# Editing a nanobody against [ribosomal protein bS18]-alanine N-acetyltransferase

Target, a bacterial [ribosomal protein bS18]-alanine N-acetyltransferase: MNIRASEETDLARILQIENSVFQNSAWTRAMISDELTLNVDRKTWVIDSNKELVGYCMLRYGPNEVHLVNMAVDPSLQKMGIGKKLLIHFLDNIPKYSSAYLEVKRGNFPAIKLYLNAGFKDISIREGYYPDGEDAIVMCLNK

Starting nanobody, numbered sequentially along its chain: QVQLQESGGGLVQAGGSLRLSCAASGNTDIFGGMGWYRQAPGKEREFVAAILRLGLEFYADSVKGRFTISRDNAKNTVYLQMNSLKPEDTAVYYCASISGEYWGQGTQVTVSS

Modelled complex:
Amino acid sequence: MNIRASEETDLARILQIENSVFQNSAWTRAMISDELTLNVDRKTWVIDSNKELVGYCMLRYGPNEVHLVNMAVDPSLQKMGIGKKLLIHFLDNIPKYSSAYLEVKRGNFPAIKLYLNAGFKDISIREGYYPDGEDAIVMCLNK
Amino acid sequence: QVQLQESGGGLVQAGGSLRLSCAASGNTDIFGGMGWYRQAPGKEREFVAAILRLGLEFYADSVKGRFTISRDNAKNTVYLQMNSLKPEDTAVYYCASISGEYWGQGTQVTVSS
Repeated sequence: MNIRASEETDLARILQIENSVFQNSAWTRAMISDELTLNVDRKTWVIDSNKELVGYCMLRYGPNEVHLVNMAVDPSLQKMGIGKKLLIHFLDNIPKYSSAYLEVKRGNFPAIKLYLNAGFKDISIREGYYPDGEDAIVMCLNK
Repeated sequence: QVQLQESGGGLVQAGGSLRLSCAASGNTDIFGGMGWYRQAPGKEREFVAAILRLGLEFYADSVKGRFTISRDNAKNTVYLQMNSLKPEDTAVYYCASISGEYWGQGTQVTVSS
């Protein structure tokens, strides 16, 4: 498996995974395309397996902080540690003394456990954050 | 360093209750969440319950409605109240950080029919 920076030509494959993982909550083609456009305030890491993109994480940067705004792994390849590999790579590639932030559904313990294992801690709850009314747990890691 | 010490295990008849305790010592501010796991003979260790820093609780489906995790921050202690125990709950119960960095020694729970 190989982790690399995204390219704009990754759009179709990312969108396929996005729709498969998130369904009605998936980001639109326009949102994904915009996120993949070269910009100093954002970065997308992708992971390839057997020459096929199988996962991604999307980051946005602010002063001394980074937000993990989207992350997904091809459902056919889950439980192979791909999410963990992406997360470790992302954390290894953010500036020293940065804070990393994310939101995760309160009911998504597998994801919460993944983030806890990577060193994130739950710091607050945003009630009714998601369109379905589910709360978000805000998690933070300080480098 | 963090040290975890379980207590409260023992032999109980089916339908009975036990309360496990896990006392934590050292720098407890580094806990990202605390939990209970169990391992029956010849089986893999499995998740039972967890409580996070903000008090969020998670349970395995097999124990929902019967087990309750709780925490006393003043005593740096996490509890597992186990009600309506079944022979299938027989295992060594481990307290652990959810990150997997710290584990207790385990306490035996045996549920007789």

All structures and binding outcomes were computed predictions, and none was measured.

## Round 1: L54P

The binder's L54, in CDR2, lay along the target strand from D122 to I125 and hydrogen-bonded to D122 through its backbone. In predicted binding, L54P made the binder far inferior to the starting design, which remained the incumbent. The variant could not be placed reliably. Proline lacks a backbone NH and restricts the loop's shape, so it probably disrupted the pairing with the strand.

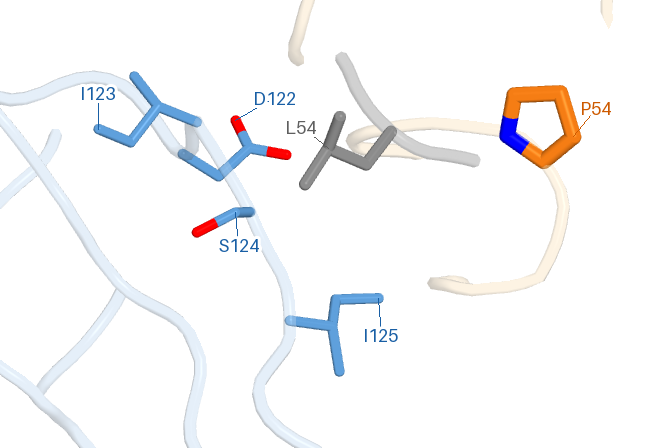
L54P is overlaid on the earlier pose beside target residues D122 to I125, with the old side chain gray, the new one orange and the target blue. Here and below, any dashes link polar atoms that lie close in one sampled model; only those that persist from model to model count as bonds in the text.

## Round 2: G100A

The binder's G100, in CDR3, had no consistent contact with the target. Applied to the incumbent, G100A was predicted to be roughly binding-neutral and was not kept. Alanine found no partner either, which probably explains why the added methyl group mattered little.

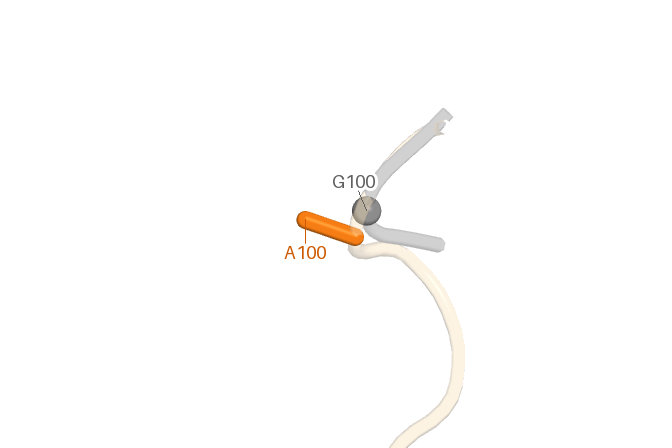
G100A is shown with no target residue close enough to draw.

## Round 3: L52R, R53K and L54R

In CDR2, L52 touched the target's L116 and D122, and L54 lay along the strand. R53 made a backbone hydrogen bond to the target's D122 and sat near its like-charged K121. With L52R, R53K and L54R, predicted affinity fell sharply, and the incumbent stayed. No dependable pose emerged. Replacing two packing leucines with long, charged side chains was a plausible cause, although no edit was tested alone.

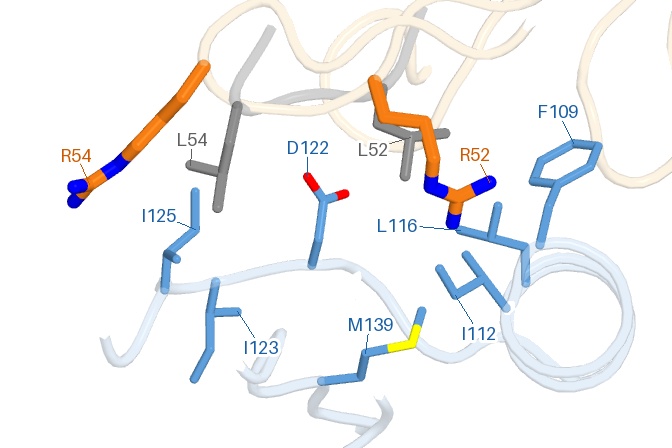
L54R and L52R are overlaid on the earlier pose, near target residues including I112, L116, D122 and I125.

## Round 4: L56W

The binder's L56, in CDR2, rested against the target's R106, I125 and I137. L56W presumably made the binder much inferior to the incumbent and was dropped. Its binding position was uncertain, but the indole ring may have been too large for this site.

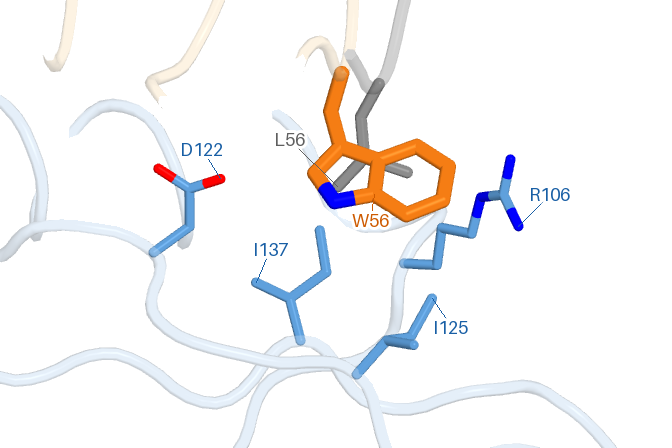
L56W is shown with target residues R106, D122, I125 and I137.

## Round 5: A50W

The binder's A50, in CDR2, touched the ring of the target's F109. A50W was predicted to disfavor binding and was discarded. The modelled complex was too uncertain to assign new contacts. Since the binder's F47 and F58 also touched F109, there was probably little room for another ring.

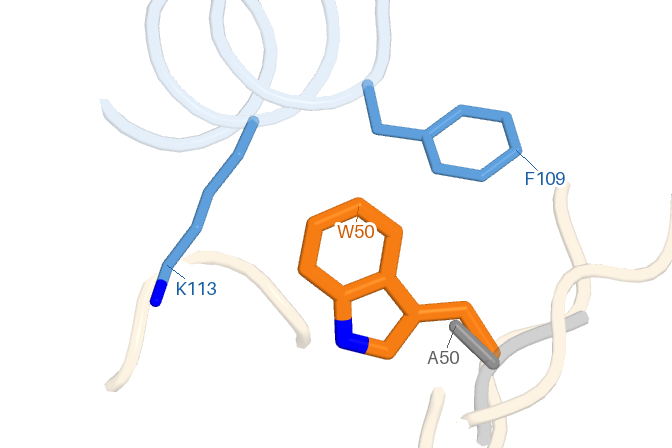
A50W is shown with target residues F109 and K113.

## Round 6: I30G

The binder's I30, in CDR1, had no regular partner on the target. With I30G, predicted affinity stayed about level, and isoleucine was retained. Glycine made no lasting contact either, suggesting that this side chain contributed little to the interface.

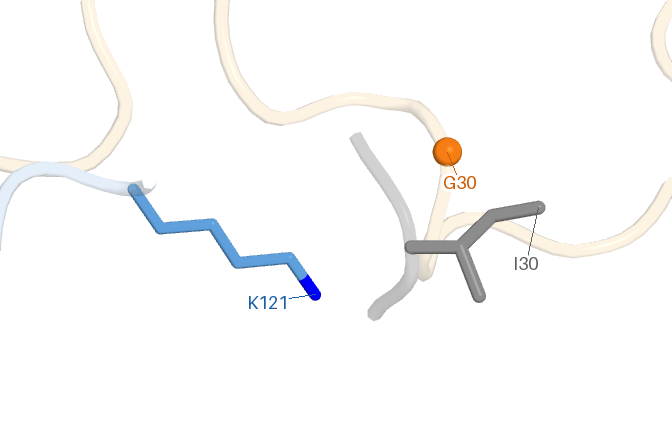
I30G is shown with the target's K121.

## Round 7: L56V

This edit shortened the CDR2 leucine that touched the target's R106, I125 and I137. In modelled binding, L56V made the binder superior to the incumbent, and it was carried forward.

V56 kept R106 and I137 but no longer packed against I125. Elsewhere, the binder's L52 gained contact with the target's I112, and its I98 with F109. A compact hydrophobic residue may have let the whole binder settle closer, which would also fit the result with tryptophan.

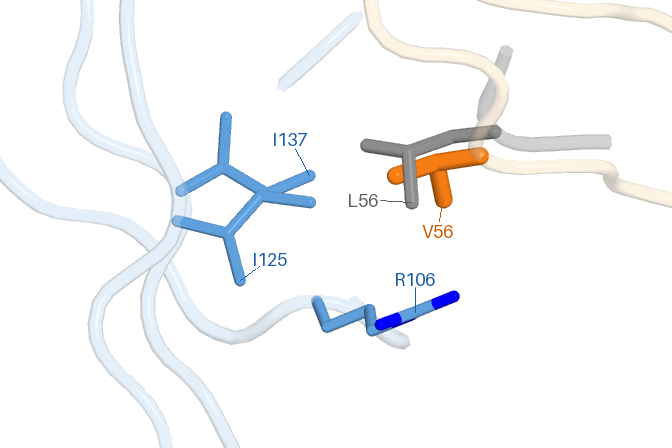
L56V is shown with target residues R106, I125 and I137.

## Round 8: D29Q

The binder's D29, in CDR1, only grazed the target's K121. Applied to the incumbent, D29Q disfavored predicted binding and was not kept. Q29 had no consistent contact. Removing the negative charge may have weakened a longer-range attraction to the lysine, but the contacts alone did not explain the loss.

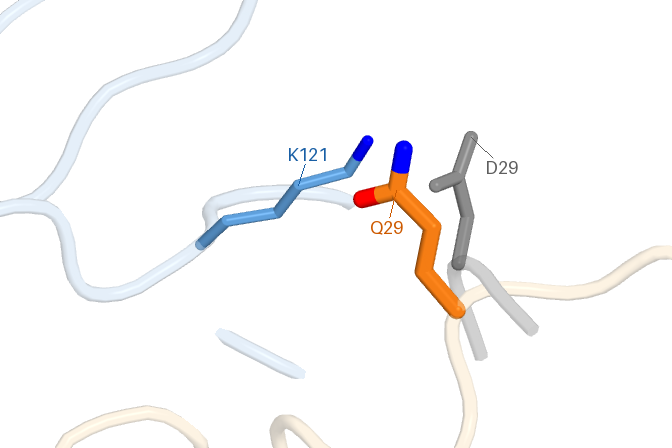
D29Q is shown with the target's K121.

## Round 9: G32N, L54E and I98L

G32 in CDR1 brushed the target's D122, L54 in CDR2 followed the strand, and I98 in CDR3 touched the target's helix at F109, K113 and L116. With G32N, L54E and I98L, computed affinity decreased, and the incumbent stayed.

N32 hydrogen-bonded to the backbone of the target's F120 and D122, E54 still lay along the strand, and the binder's Y37 gained a hydrogen bond to the target's K113. However, L98 lost contact with K113, and the binder's R53 lost its bond to the D122 backbone. Placing glutamate beside the acidic D122 may also have been costly. No single edit could be blamed, but new hydrogen bonds did not guarantee a gain.

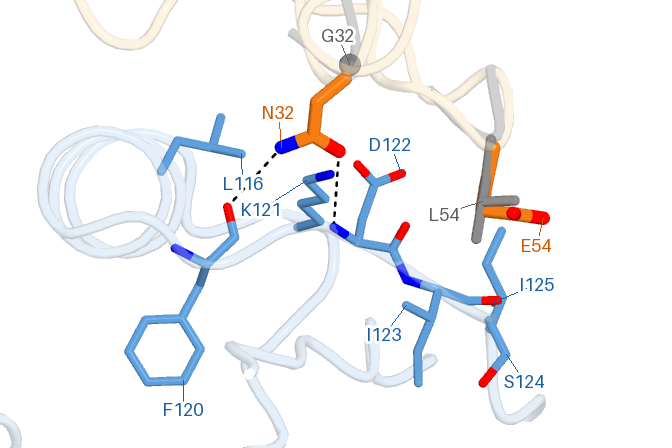
L54E and G32N are shown with target residues L116 and F120 to I125.

## Round 10: V56E

The binder's V56 sat against the target's R106 and I137. V56E presumably left the binder far inferior to the incumbent and was rejected. No trustworthy pose was found. Although glutamate can pair with arginine, burying its charge beside the target's isoleucines probably cost more than such a pair could repay.

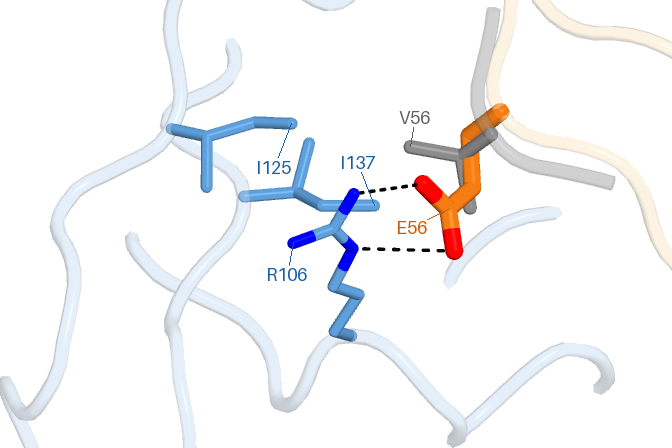
V56E is shown with target residues R106, I125 and I137.

## Round 11: R53N, L54G and V56L

In CDR2, R53 and L54 hydrogen-bonded to the target's D122 and packed against its strand, while V56 touched R106 and I137. Together, R53N, L54G and V56L were predicted to disfavor binding strongly, and none was kept. The variant had no well-defined placement. Glycine removed a packing side chain and leucine reversed an earlier gain, so both may have contributed.

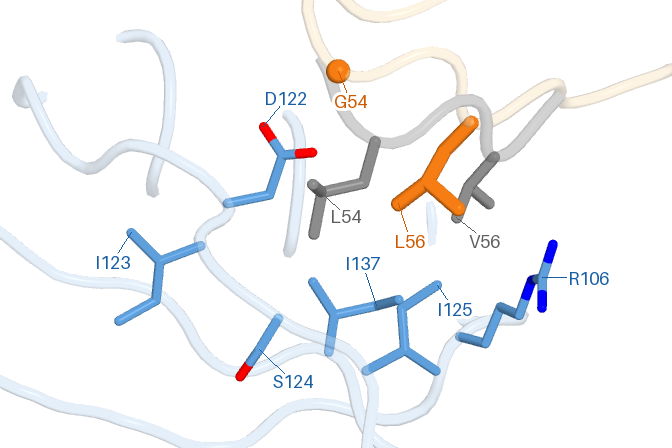
V56L and L54G are shown with target residues R106, D122 to I125 and I137.

## Round 12: R53H

The binder's R53 packed against the target's D122 and formed hydrogen bonds with it. With R53H, expected affinity hardly moved, so arginine stayed. H53 made only glancing contact with D122. The contacts did not explain why so little changed, though the neighboring L54 may have sufficed to hold the loop.

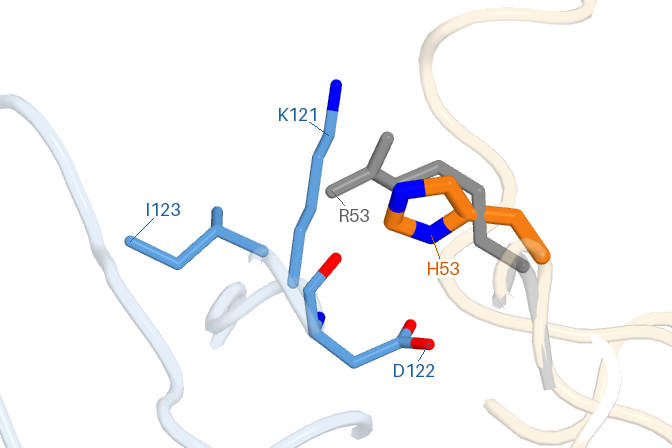
R53H is shown with target residues K121, D122 and I123.

## Round 13: F58Y

The binder's F58, in CDR2, touched the target's G107, F109 and I112. In predicted binding, F58Y made the binder superior to the incumbent, and it joined L56V.

Y58 gave up G107 and I112, stayed against F109 and hydrogen-bonded to the backbone of the target's R106. The hydroxyl probably supplied a polar anchor while the ring preserved aromatic packing.

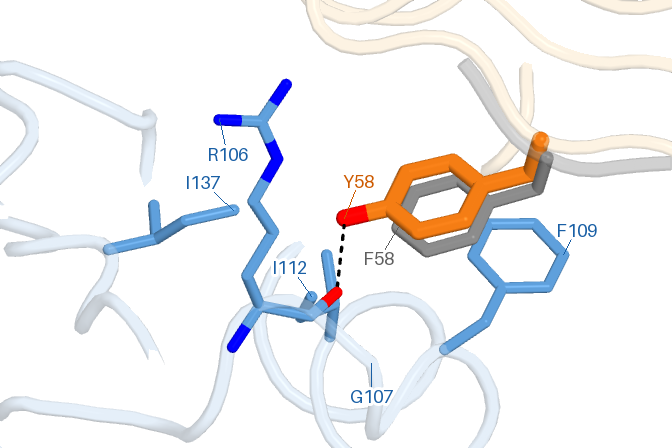
F58Y is shown with target residues R106, G107, F109, I112 and I137.

## Round 14: S99T

The binder's S99, in CDR3, touched the target's N117 and made a backbone hydrogen bond to it. Applied to the incumbent, S99T favored modelled binding and was adopted.

T99 packed against both L116 and N117, although the hydrogen bond disappeared and the binder's L54 lost contact with the target's I125. Threonine's extra methyl group probably helped by covering more of the helix's hydrophobic surface.

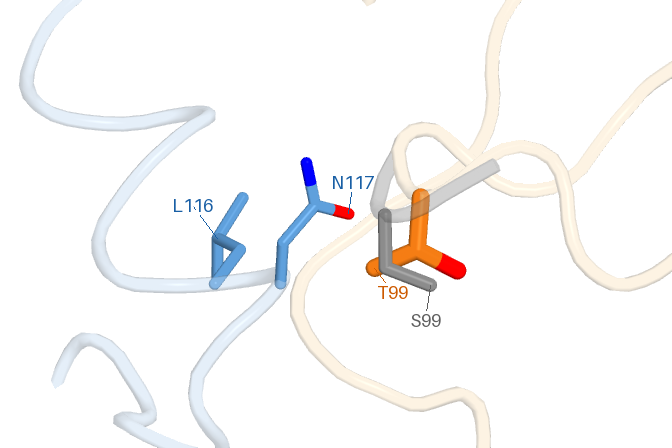
S99T is shown with target residues L116 and N117.

## Round 15: F31L, G33N and L54V

F31 and G33, in CDR1, had no consistent target contacts, while L54 in CDR2 lay along the target's D122 to S124. With F31L, G33N and L54V, predicted affinity increased, and all three were kept.

L31 still had no partner. N33 touched the target's L116 and hydrogen-bonded to D122. V54 preserved the backbone bond to D122 and extended its packing to I125, while the binder's L52 lost contact with D122. Either the asparagine's new contacts or the valine's fit could explain the gain, but neither was isolated.

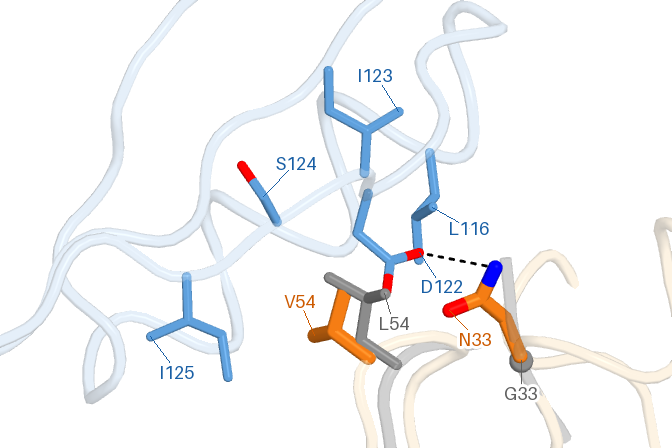
L54V and G33N are shown with target residues L116 and D122 to I125.

## The final design and what the target favored

The best design carried F31L, G33N, L54V, L56V, F58Y and S99T. Its interface was modelled with confidence, and it was predicted to bind far better than the starting nanobody.

Final sequence: QVQLQESGGGLVQAGGSLRLSCAASGNTDILGNMGWYRQAPGKEREFVAAILRVGVEYYADSVKGRFTISRDNAKNTVYLQMNSLKPEDTAVYYCASITGEYWGQGTQVTVSS

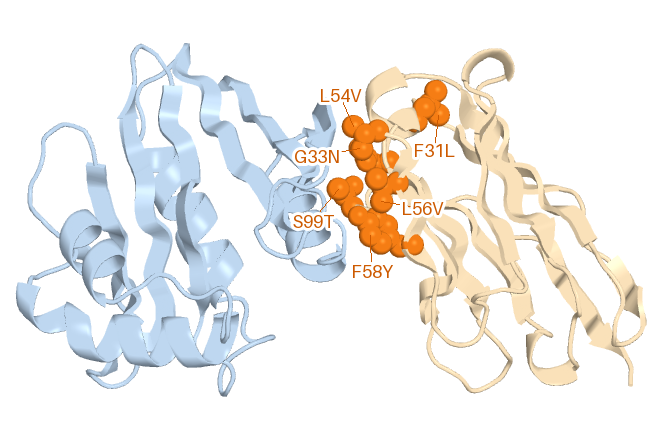
The final complex is shown with the target pale blue, the binder pale orange and the side chains that differ from the start as orange spheres.

The predictions favored a binder that covered the target's helix and held the neighboring strand. Around the target's F109, this meant the framework's aromatic F47, a small A50 and a tyrosine at 58 that also reached the R106 backbone. The binder's L52, I98 and T99 supplied mostly nonpolar packing along the helix from I112 to N117.

At the strand, the favored design made backbone hydrogen bonds from binder positions 53 and 54 to the target's D122, with a further bond from N33. It had compact hydrophobic side chains at 54 and 56, the evidence for valine being clearest at 56. The predictions also favored keeping aspartate at 29. They argued against proline at 54, tryptophan at 50 or 56, glutamate at 56 and, less certainly because those edits came in groups, charged residues at 52 or 54 and glycine at 54.